# Designing an antibody Fv against a Roseiflexus bL12 domain protein

The target is the large ribosomal subunit protein bL12 C-terminal domain-containing protein from Roseiflexus, possibly just one domain of it: MDSLERERLSTLMKQVHLLERKVDFLLQHLHLEYQEEEPGLMVRPQIEALLKQGKQIEAIKLYRLETGLGLKEAKDAIEKIDKELKGKR

The starting Fv, numbered sequentially along each chain: VH: QVQLQQSGAELVKPGASVKLSCKASGYNFILYSMNWVRQRPEQGLEWIGWIIPYIDLEQYNEKFKGKATLTTDTSSSTAYMQLSRLTSEDSAVYFCARGSRVYPFAYWGQGTLVTVSA VL: DIVMTQSPATLSVTPGDRVSLSCRASQSVSIYLHWYQQKSHESPRLLIKYRNQLASGIPSRFSGSGSGSDFTLSINSVEPEDVGVYYCQNGGHLPLTFGAGTKLELK

This is the structural model for those sequences.
Amino acid sequence: MDSLERERLSTLMKQVHLLERKVDFLLQHLHLEYQEEEPGLMVRPQIEALLKQGKQIEAIKLYRLETGLGLKEAKDAIEKIDKELKGKR
Amino acid sequence: QVQLQQSGAELVKPGASVKLSCKASGYNFILYSMNWVRQRPEQGLEWIGWIIPYIDLEQYNEKFKGKATLTTDTSSSTAYMQLSRLTSEDSAVYFCARGSRVYPFAYWGQGTLVTVSA
Amino acid sequence: DIVMTQSPATLSVTPGDRVSLSCRASQSVSIYLHWYQQKSHESPRLLIKYRNQLASGIPSRFSGSGSGSDFTLSINSVEPEDVGVYYCQNGGHLPLTFGAGTKLELK
Repeated sequence: MDSLERERLSTLMKQVHLLERKVDFLLQHLHLEYQEEEPGLMVRPQIEALLKQGKQIEAIKLYRLETGLGLKEAKDAIEKIDKELKGKR
Repeated sequence: QVQLQQSGAELVKPGASVKLSCKASGYNFILYSMNWVRQRPEQGLEWIGWIIPYIDLEQYNEKFKGKATLTTDTSSSTAYMQLSRLTSEDSAVYFCARGSRVYPFAYWGQGTLVTVSA
Repeated sequence: DIVMTQSPATLSVTPGDRVSLSCRASQSVSIYLHWYQQKSHESPRLLIKYRNQLASGIPSRFSGSGSGSDFTLSINSVEPEDVGVYYCQNGGHLPLTFGAGTKLELK
């Protein structure tokens, strides 16, 4: 990463921090609390369907596509979900 | 803006096959699901299946396995659905729809009317 | 398959009315319930996602509530342009399934 790219990254990080503070201000003004959703919540039903079909690799791919997480993190998450499903059977 | 342009109406005979197209623009085609939905006359909506090109994955409503085959051509950003061994029960409007990743369906094509008639 | 039951089948209203449309799932779909509007000769339009989130470009007179197996779409002041059929969709279990729809019409 060259010095120009590093400076742009620093500027973007400052902009993100400012946006986070603005969002926090609005939430306080509206008397709201943001609850962060579990990664992959929006595709959870499809993940579960794939796991019930024995398609773990496909479930990992879909989870990564939705969440943007790395392979290790996604694999760990899918294994956890799979254990949860087998515990319910 | 996201646009889904579907192929024109089809008039076909029983027993034939038809291949419907849905050309996408305004987004990264391979990263999102393309879904297909059937609406028969005076009836509601039926989900047929979905396909995500980037992960080379498709799933079907069991009702449509063997009837519908979903494919894509990523170079032209076009999704296809082939319907085989058509009967009068297959006469319907067929929509393509893009989800956020898989669903809900935020973007819809205009629909393709398929009429199966002897 | 999860059966989505919508009631009433038809709802006749006067502009300005507050209305509620019911959707019941045969099994819990958790938060994975979506609502669509379809006007005559048009494609469906996403209204509400994940039971209670307003889709982009949808007027604030629309709202959704519920979880599990009982859901409601509300319009706090119906306008003439709201005429059409409203479908709820199960997104919690495959296959994805739709209700039969509630037809909203003007009196």

All structures here are computed rather than measured, and every verdict on binding is a prediction drawn from a modeled interface.

## Step 1

Heavy-chain I55G and L57F (CDR-H2), with light-chain Y32N (CDR-L1), score below the starting design, which remains the reference. Neither Fv docks convincingly, so there are no reliable contacts to explain the difference.

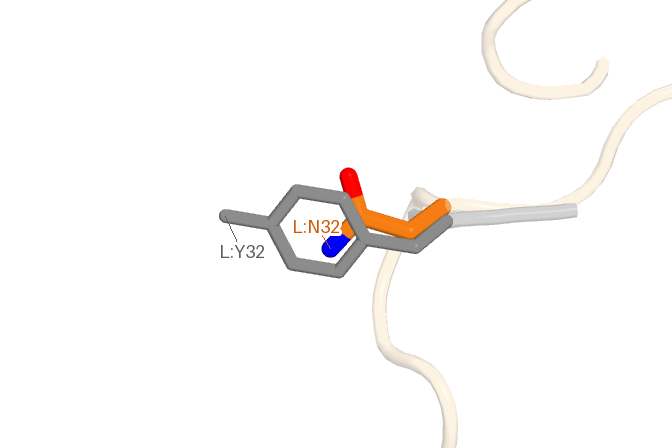
Light-chain Y32N, with the old binder laid onto the new pose and the old side chain gray, the new orange; target residues, blue in these views, are too distant to appear. Throughout, dashed lines are the polar contacts of just the one model drawn; the discussion ignores those that don't recur across predictions.

## Step 2

With heavy-chain L57H and light-chain L94M (CDR-L3), the design falls below the reference. One leucine becomes a polar ring and the other a flexible thioether, but the binding mode stays uncertain.

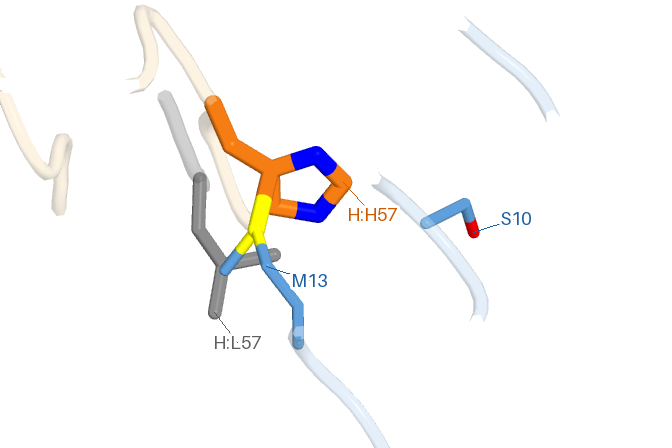
Heavy-chain L57H with target S10 and M13, the old binder laid onto the new pose.

## Step 3

Heavy-chain Y103R (CDR-H3) and light-chain G91N (CDR-L3) together score below the reference. They add a positive charge and an amide, neither with an identifiable partner on the target.

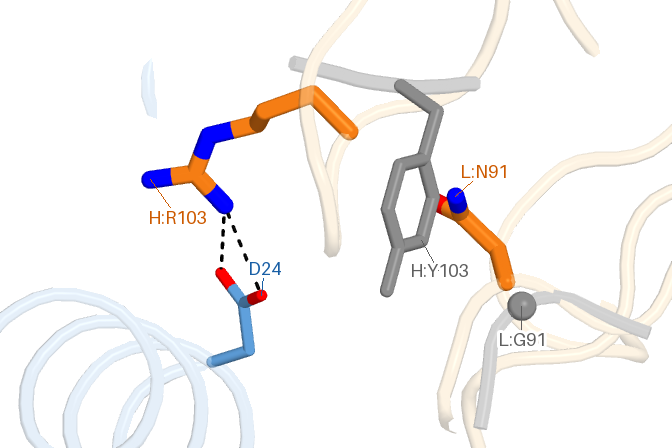
Heavy-chain Y103R and light-chain G91N with target D24, the old binder laid onto the new pose.

## Step 4

Combining heavy-chain Y103E with light-chain Y50F (CDR-L2) and L94I gives a score below the reference. Both charges have now been tried at heavy-chain 103, each alongside other changes, without settling the pose.

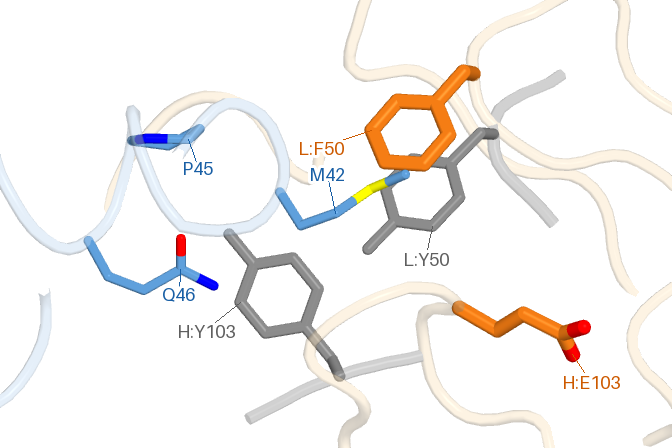
Light-chain Y50F and heavy-chain Y103E with target M42, P45 and Q46.

## Step 5

Heavy-chain L31S (CDR-H1) plus light-chain Y32H and G92R comes in below the reference. The loops become more polar, but their placement is too doubtful to show whether that is the cause.

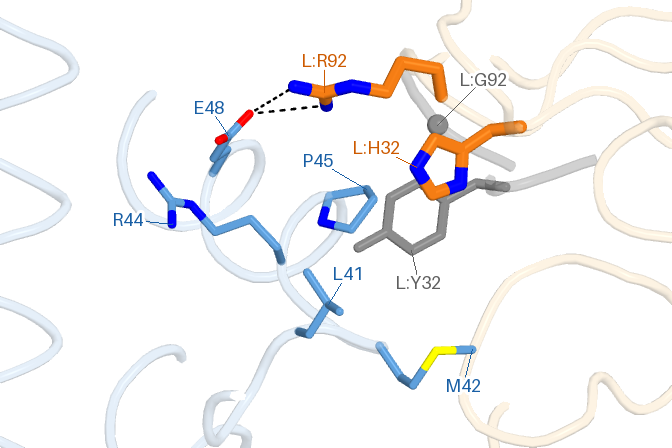
Light-chain Y32H and G92R with target L41, M42, R44, P45 and E48.

## Step 6

The pairing of heavy-chain Y54F (CDR-H2) and light-chain Y50S scores below the reference. One tyrosine loses its hydroxyl and the other its ring, and the docking remains unresolved.

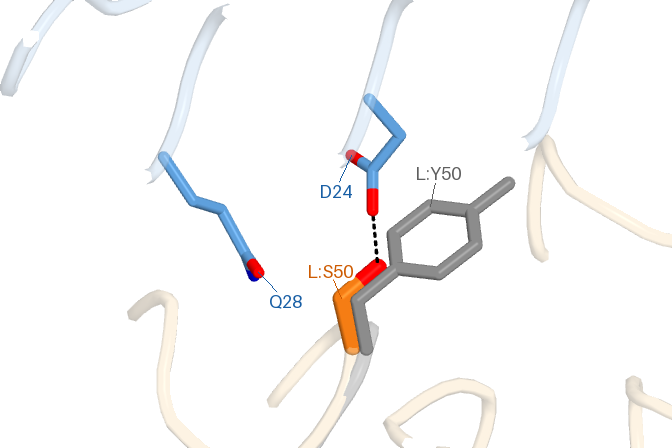
Light-chain Y50S with target D24 and Q28, the old binder laid onto the new pose.

## Step 7

Heavy-chain L57N and light-chain Y50W put the design below the reference. Neither the polar amide nor the larger ring can be assigned a dependable contact.

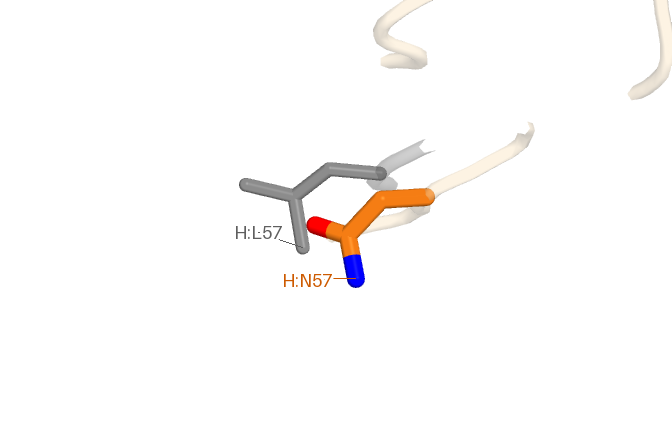
Heavy-chain L57N, the old binder laid onto the new pose, with no target residue near enough to draw.

## Step 8

A variant carrying heavy-chain I52L and Y54L, both in CDR-H2, and light-chain Y50H scores below the reference. Two tyrosines go at once, and the uncertain model cannot tell us whether either matters.

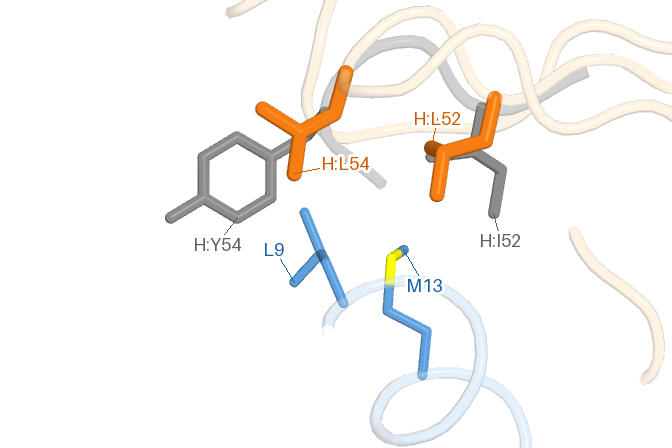
Heavy-chain I52L and Y54L with target L9 and M13, the old binder laid onto the new pose.

## Step 9

For heavy-chain L31V and I52M, the score is below the reference. These changes keep the hydrophobic character while altering shape, and no trustworthy interface emerges.

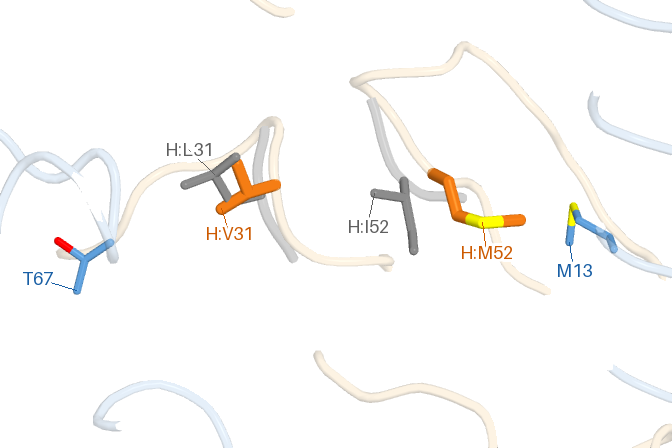
Heavy-chain I52M and L31V with target M13 and T67, the old binder laid onto the new pose.

## Step 10

Heavy-chain L57F, this time with R101T in CDR-H3, lands below the reference. CDR-H3 loses a positive charge, though without a settled pose we cannot say that an interaction goes with it.

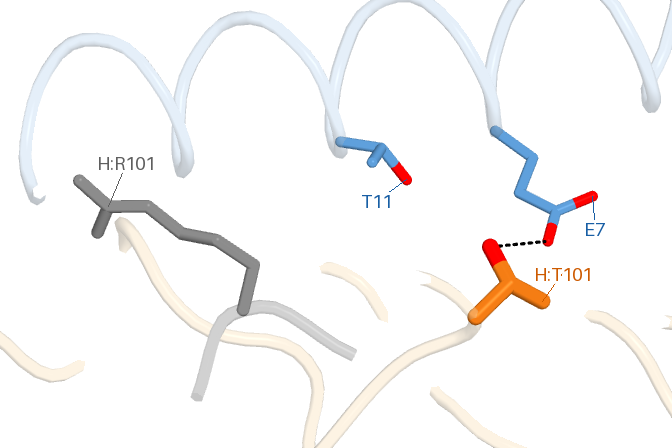
Heavy-chain R101T with target E7 and T11, the old binder laid onto the new pose.

## Step 11

Leucines at heavy-chain Y103L and light-chain G92L leave the design scoring below the reference, still the starting Fv. The hydrophobic replacements find no well-defined site.

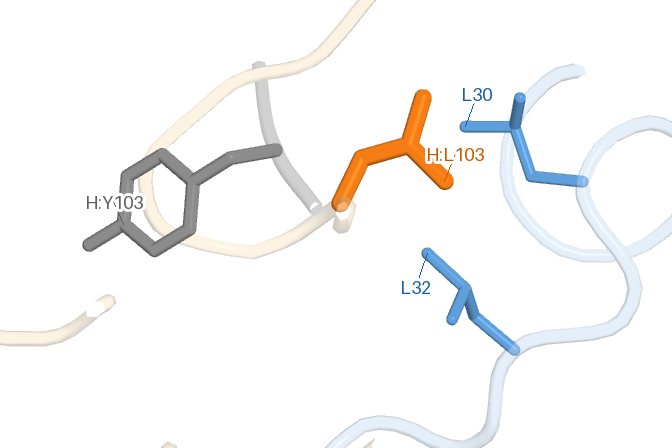
Heavy-chain Y103L with target L30 and L32, the old binder laid onto the new pose.

## Step 12

Heavy-chain L57V, V102G and Y103F score far above the reference, and this design takes its place. The Fv now docks confidently on a largely helical patch. Heavy-chain V57 rests against target L50 and E58, the backbone of G102 hydrogen-bonds to target Q46, and F103 lies against target P45 and Q46.

Each change trims a side chain, so the loops may simply be able to approach more closely. Glycine in particular could give target Q46 access to the CDR-H3 backbone. The three arrive together, however, and none can claim the gain alone.

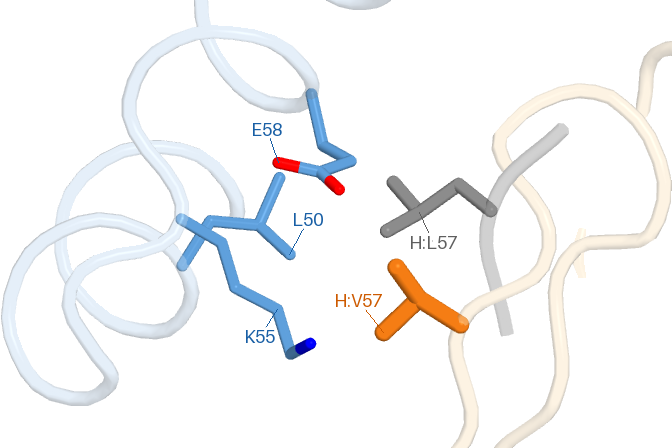
Heavy-chain L57V with target L50, K55 and E58.

## Step 13

Heavy-chain Y54L and I55F, with light-chain Y32G, score far below the new reference, and the defined pose is lost. In the reference, heavy-chain Y54 covers target K61 and L65, while I55 nestles against target L50, E58 and K61. Light-chain Y32 hydrogen-bonds to the backbone of target L41 and touches P45.

Glycine cannot replace that tyrosine's interactions, leucine offers less flat surface, and phenylalanine may crowd the isoleucine's space. Any of these could contribute.

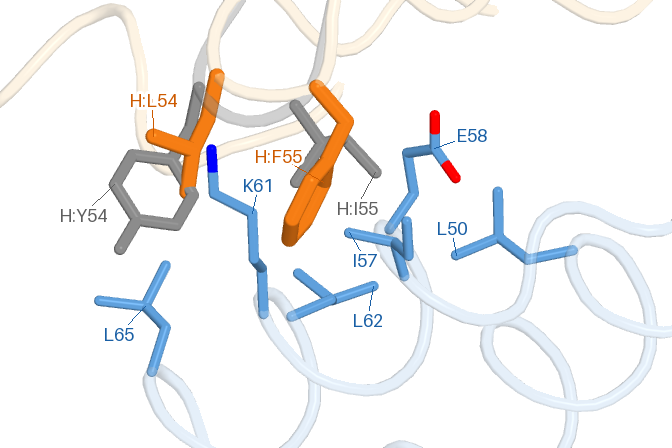
Heavy-chain I55F and Y54L with target L50, I57, E58, K61, L62 and L65, the variant laid onto the earlier pose.

## Step 14

With heavy-chain R101D and light-chain L54M (CDR-L2), the score drops far below the reference. The docking becomes uncertain again. Heavy-chain R101 forms a salt bridge with target E66 and leans on M42, whereas aspartate would bring a short, like-charged side chain toward that glutamate. Light-chain L54 has no consistent target contact, making the charge reversal the likelier cause, though it is not tested alone.

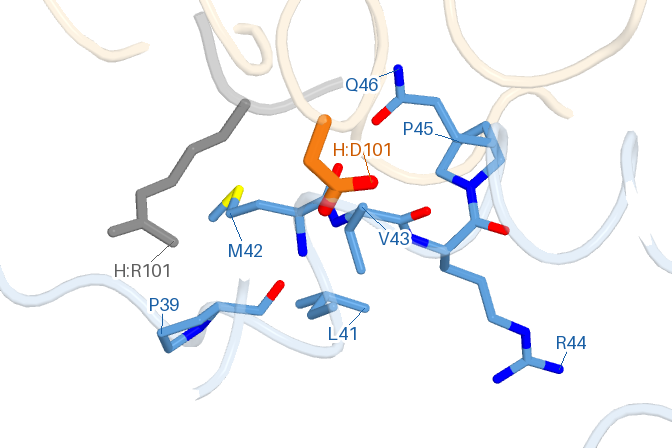
Heavy-chain R101D with target P39 and L41 through Q46, the variant laid onto the earlier pose.

## Step 15

Heavy-chain G102R and F103Y send the design far below the reference. The model no longer supports G102's backbone hydrogen bond to target Q46 or F103's contact with target P45 and Q46. Arginine may obstruct a close approach, and the restored hydroxyl may fit poorly. Both this variant and the start lack a clear pose, consistent with a preference for the glycine–phenylalanine pair, but the two positions are not separated.

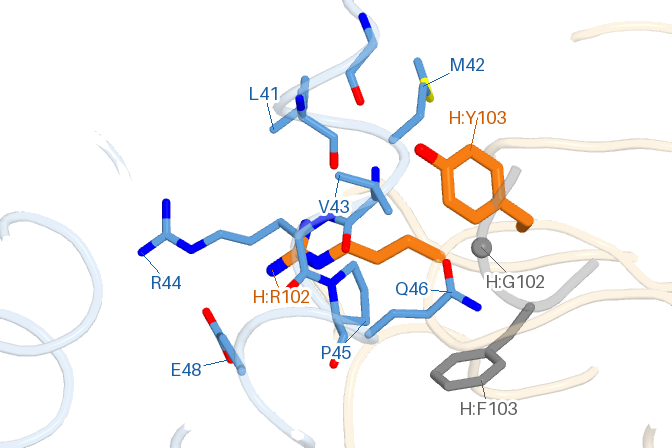
Heavy-chain G102R and F103Y with target P39, L41 through Q46, and E48, the variant laid onto the earlier pose.

## Step 16

The combination of heavy-chain S33I (CDR-H1) and Y54F with light-chain Y50K scores far below the reference. No reliable pose survives. In the reference, light-chain Y50 lies against target M42 and hydrogen-bonds to its backbone, so lysine would put a charge beside a hydrophobic residue. Heavy-chain F54 retains the ring that meets target K61 and L65. Heavy-chain S33 makes no steady target contact, although isoleucine could crowd neighboring loops. The responsible change remains unclear.

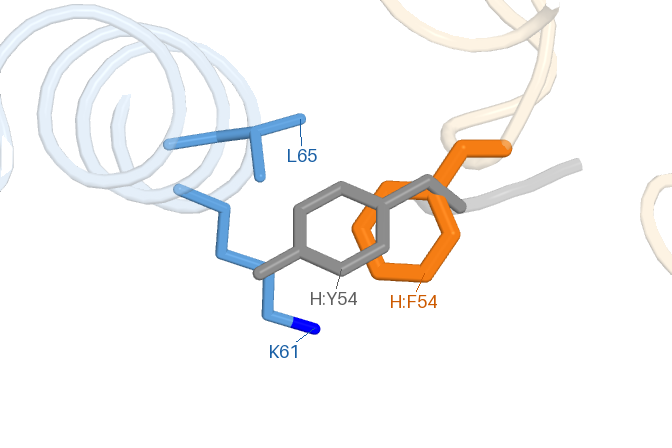
Heavy-chain Y54F with target K61 and L65.

## Step 17

Heavy-chain Q59M (CDR-H2) and light-chain Y50P score far above the reference and are both kept. Heavy-chain Q59 hydrogen-bonds to target Q53 and the backbone of A49. Methionine gives up both bonds, keeps contact with Q53 and packs against target A49 and L50. Light-chain P50 likewise loses the tyrosine's bond to the backbone of target M42 but still touches that residue.

The modeled interface thus improves while shedding hydrogen bonds. Nonpolar packing may repay burial better here, and proline may stiffen CDR-L2, but their shares cannot be separated.

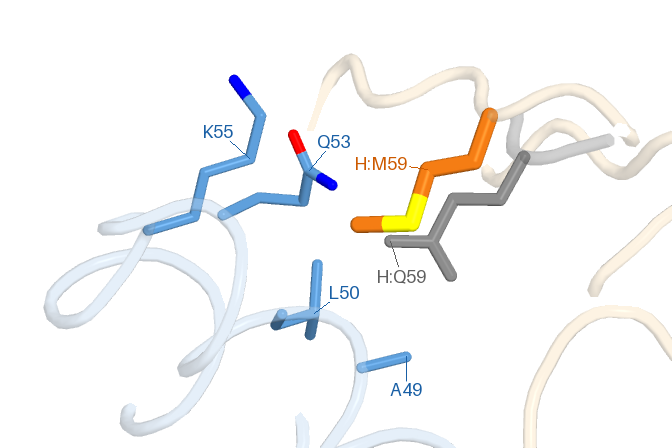
Heavy-chain Q59M with target A49, L50, Q53 and K55.

## The best design and what the target favors

The step 17 design is the best overall and scores far above the start, with a confidently predicted interface. It carries heavy-chain L57V, Q59M, V102G and Y103F, and light-chain Y50P.

Its sequence is: VH: QVQLQQSGAELVKPGASVKLSCKASGYNFILYSMNWVRQRPEQGLEWIGWIIPYIDVEMYNEKFKGKATLTTDTSSSTAYMQLSRLTSEDSAVYFCARGSRGFPFAYWGQGTLVTVSA VL: DIVMTQSPATLSVTPGDRVSLSCRASQSVSIYLHWYQQKSHESPRLLIKPRNQLASGIPSRFSGSGSGSDFTLSINSVEPEDVGVYYCQNGGHLPLTFGAGTKLELK

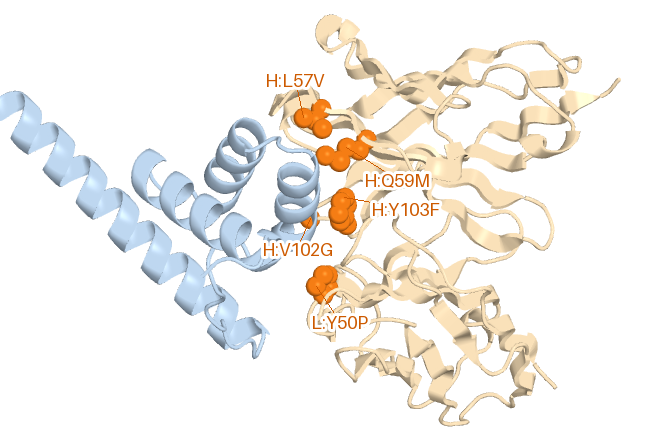
The final complex, with the target pale blue, the binder pale orange and side chains that differ from the start as orange spheres.

The predictions favor mostly nonpolar packing with a few polar anchors. In CDR-H2, aliphatic heavy-chain I55, V57 and M59 converge on target L50 and between them reach A49, Q53, K55, E58 and K61. Heavy-chain Y54 lays a ring against target K61 and L65, with heavy-chain L31 also meeting L65.

In CDR-H3, they favor a long positive side chain at heavy-chain 101, where arginine pairs with target E37 and E66. Glycine at 102 offers its backbone to target Q46, and phenylalanine at 103 covers P45 and Q46, the latter also contacted by heavy-chain W50.

Light-chain Y32 supplies a ring for target P45 and a hydrogen bond to the backbone of L41. Nonpolar light-chain I31, P50 and L94 meet target L41, M42 and A49, respectively.

Since every change is tested in combination, the cautions are inferences. The predictions argue against an acid at heavy-chain 101, added bulk at heavy-chain 55 or 102, a restored hydroxyl at heavy-chain 103, lysine at light-chain 50, and stripping the rings from heavy-chain 54 and light-chain 32.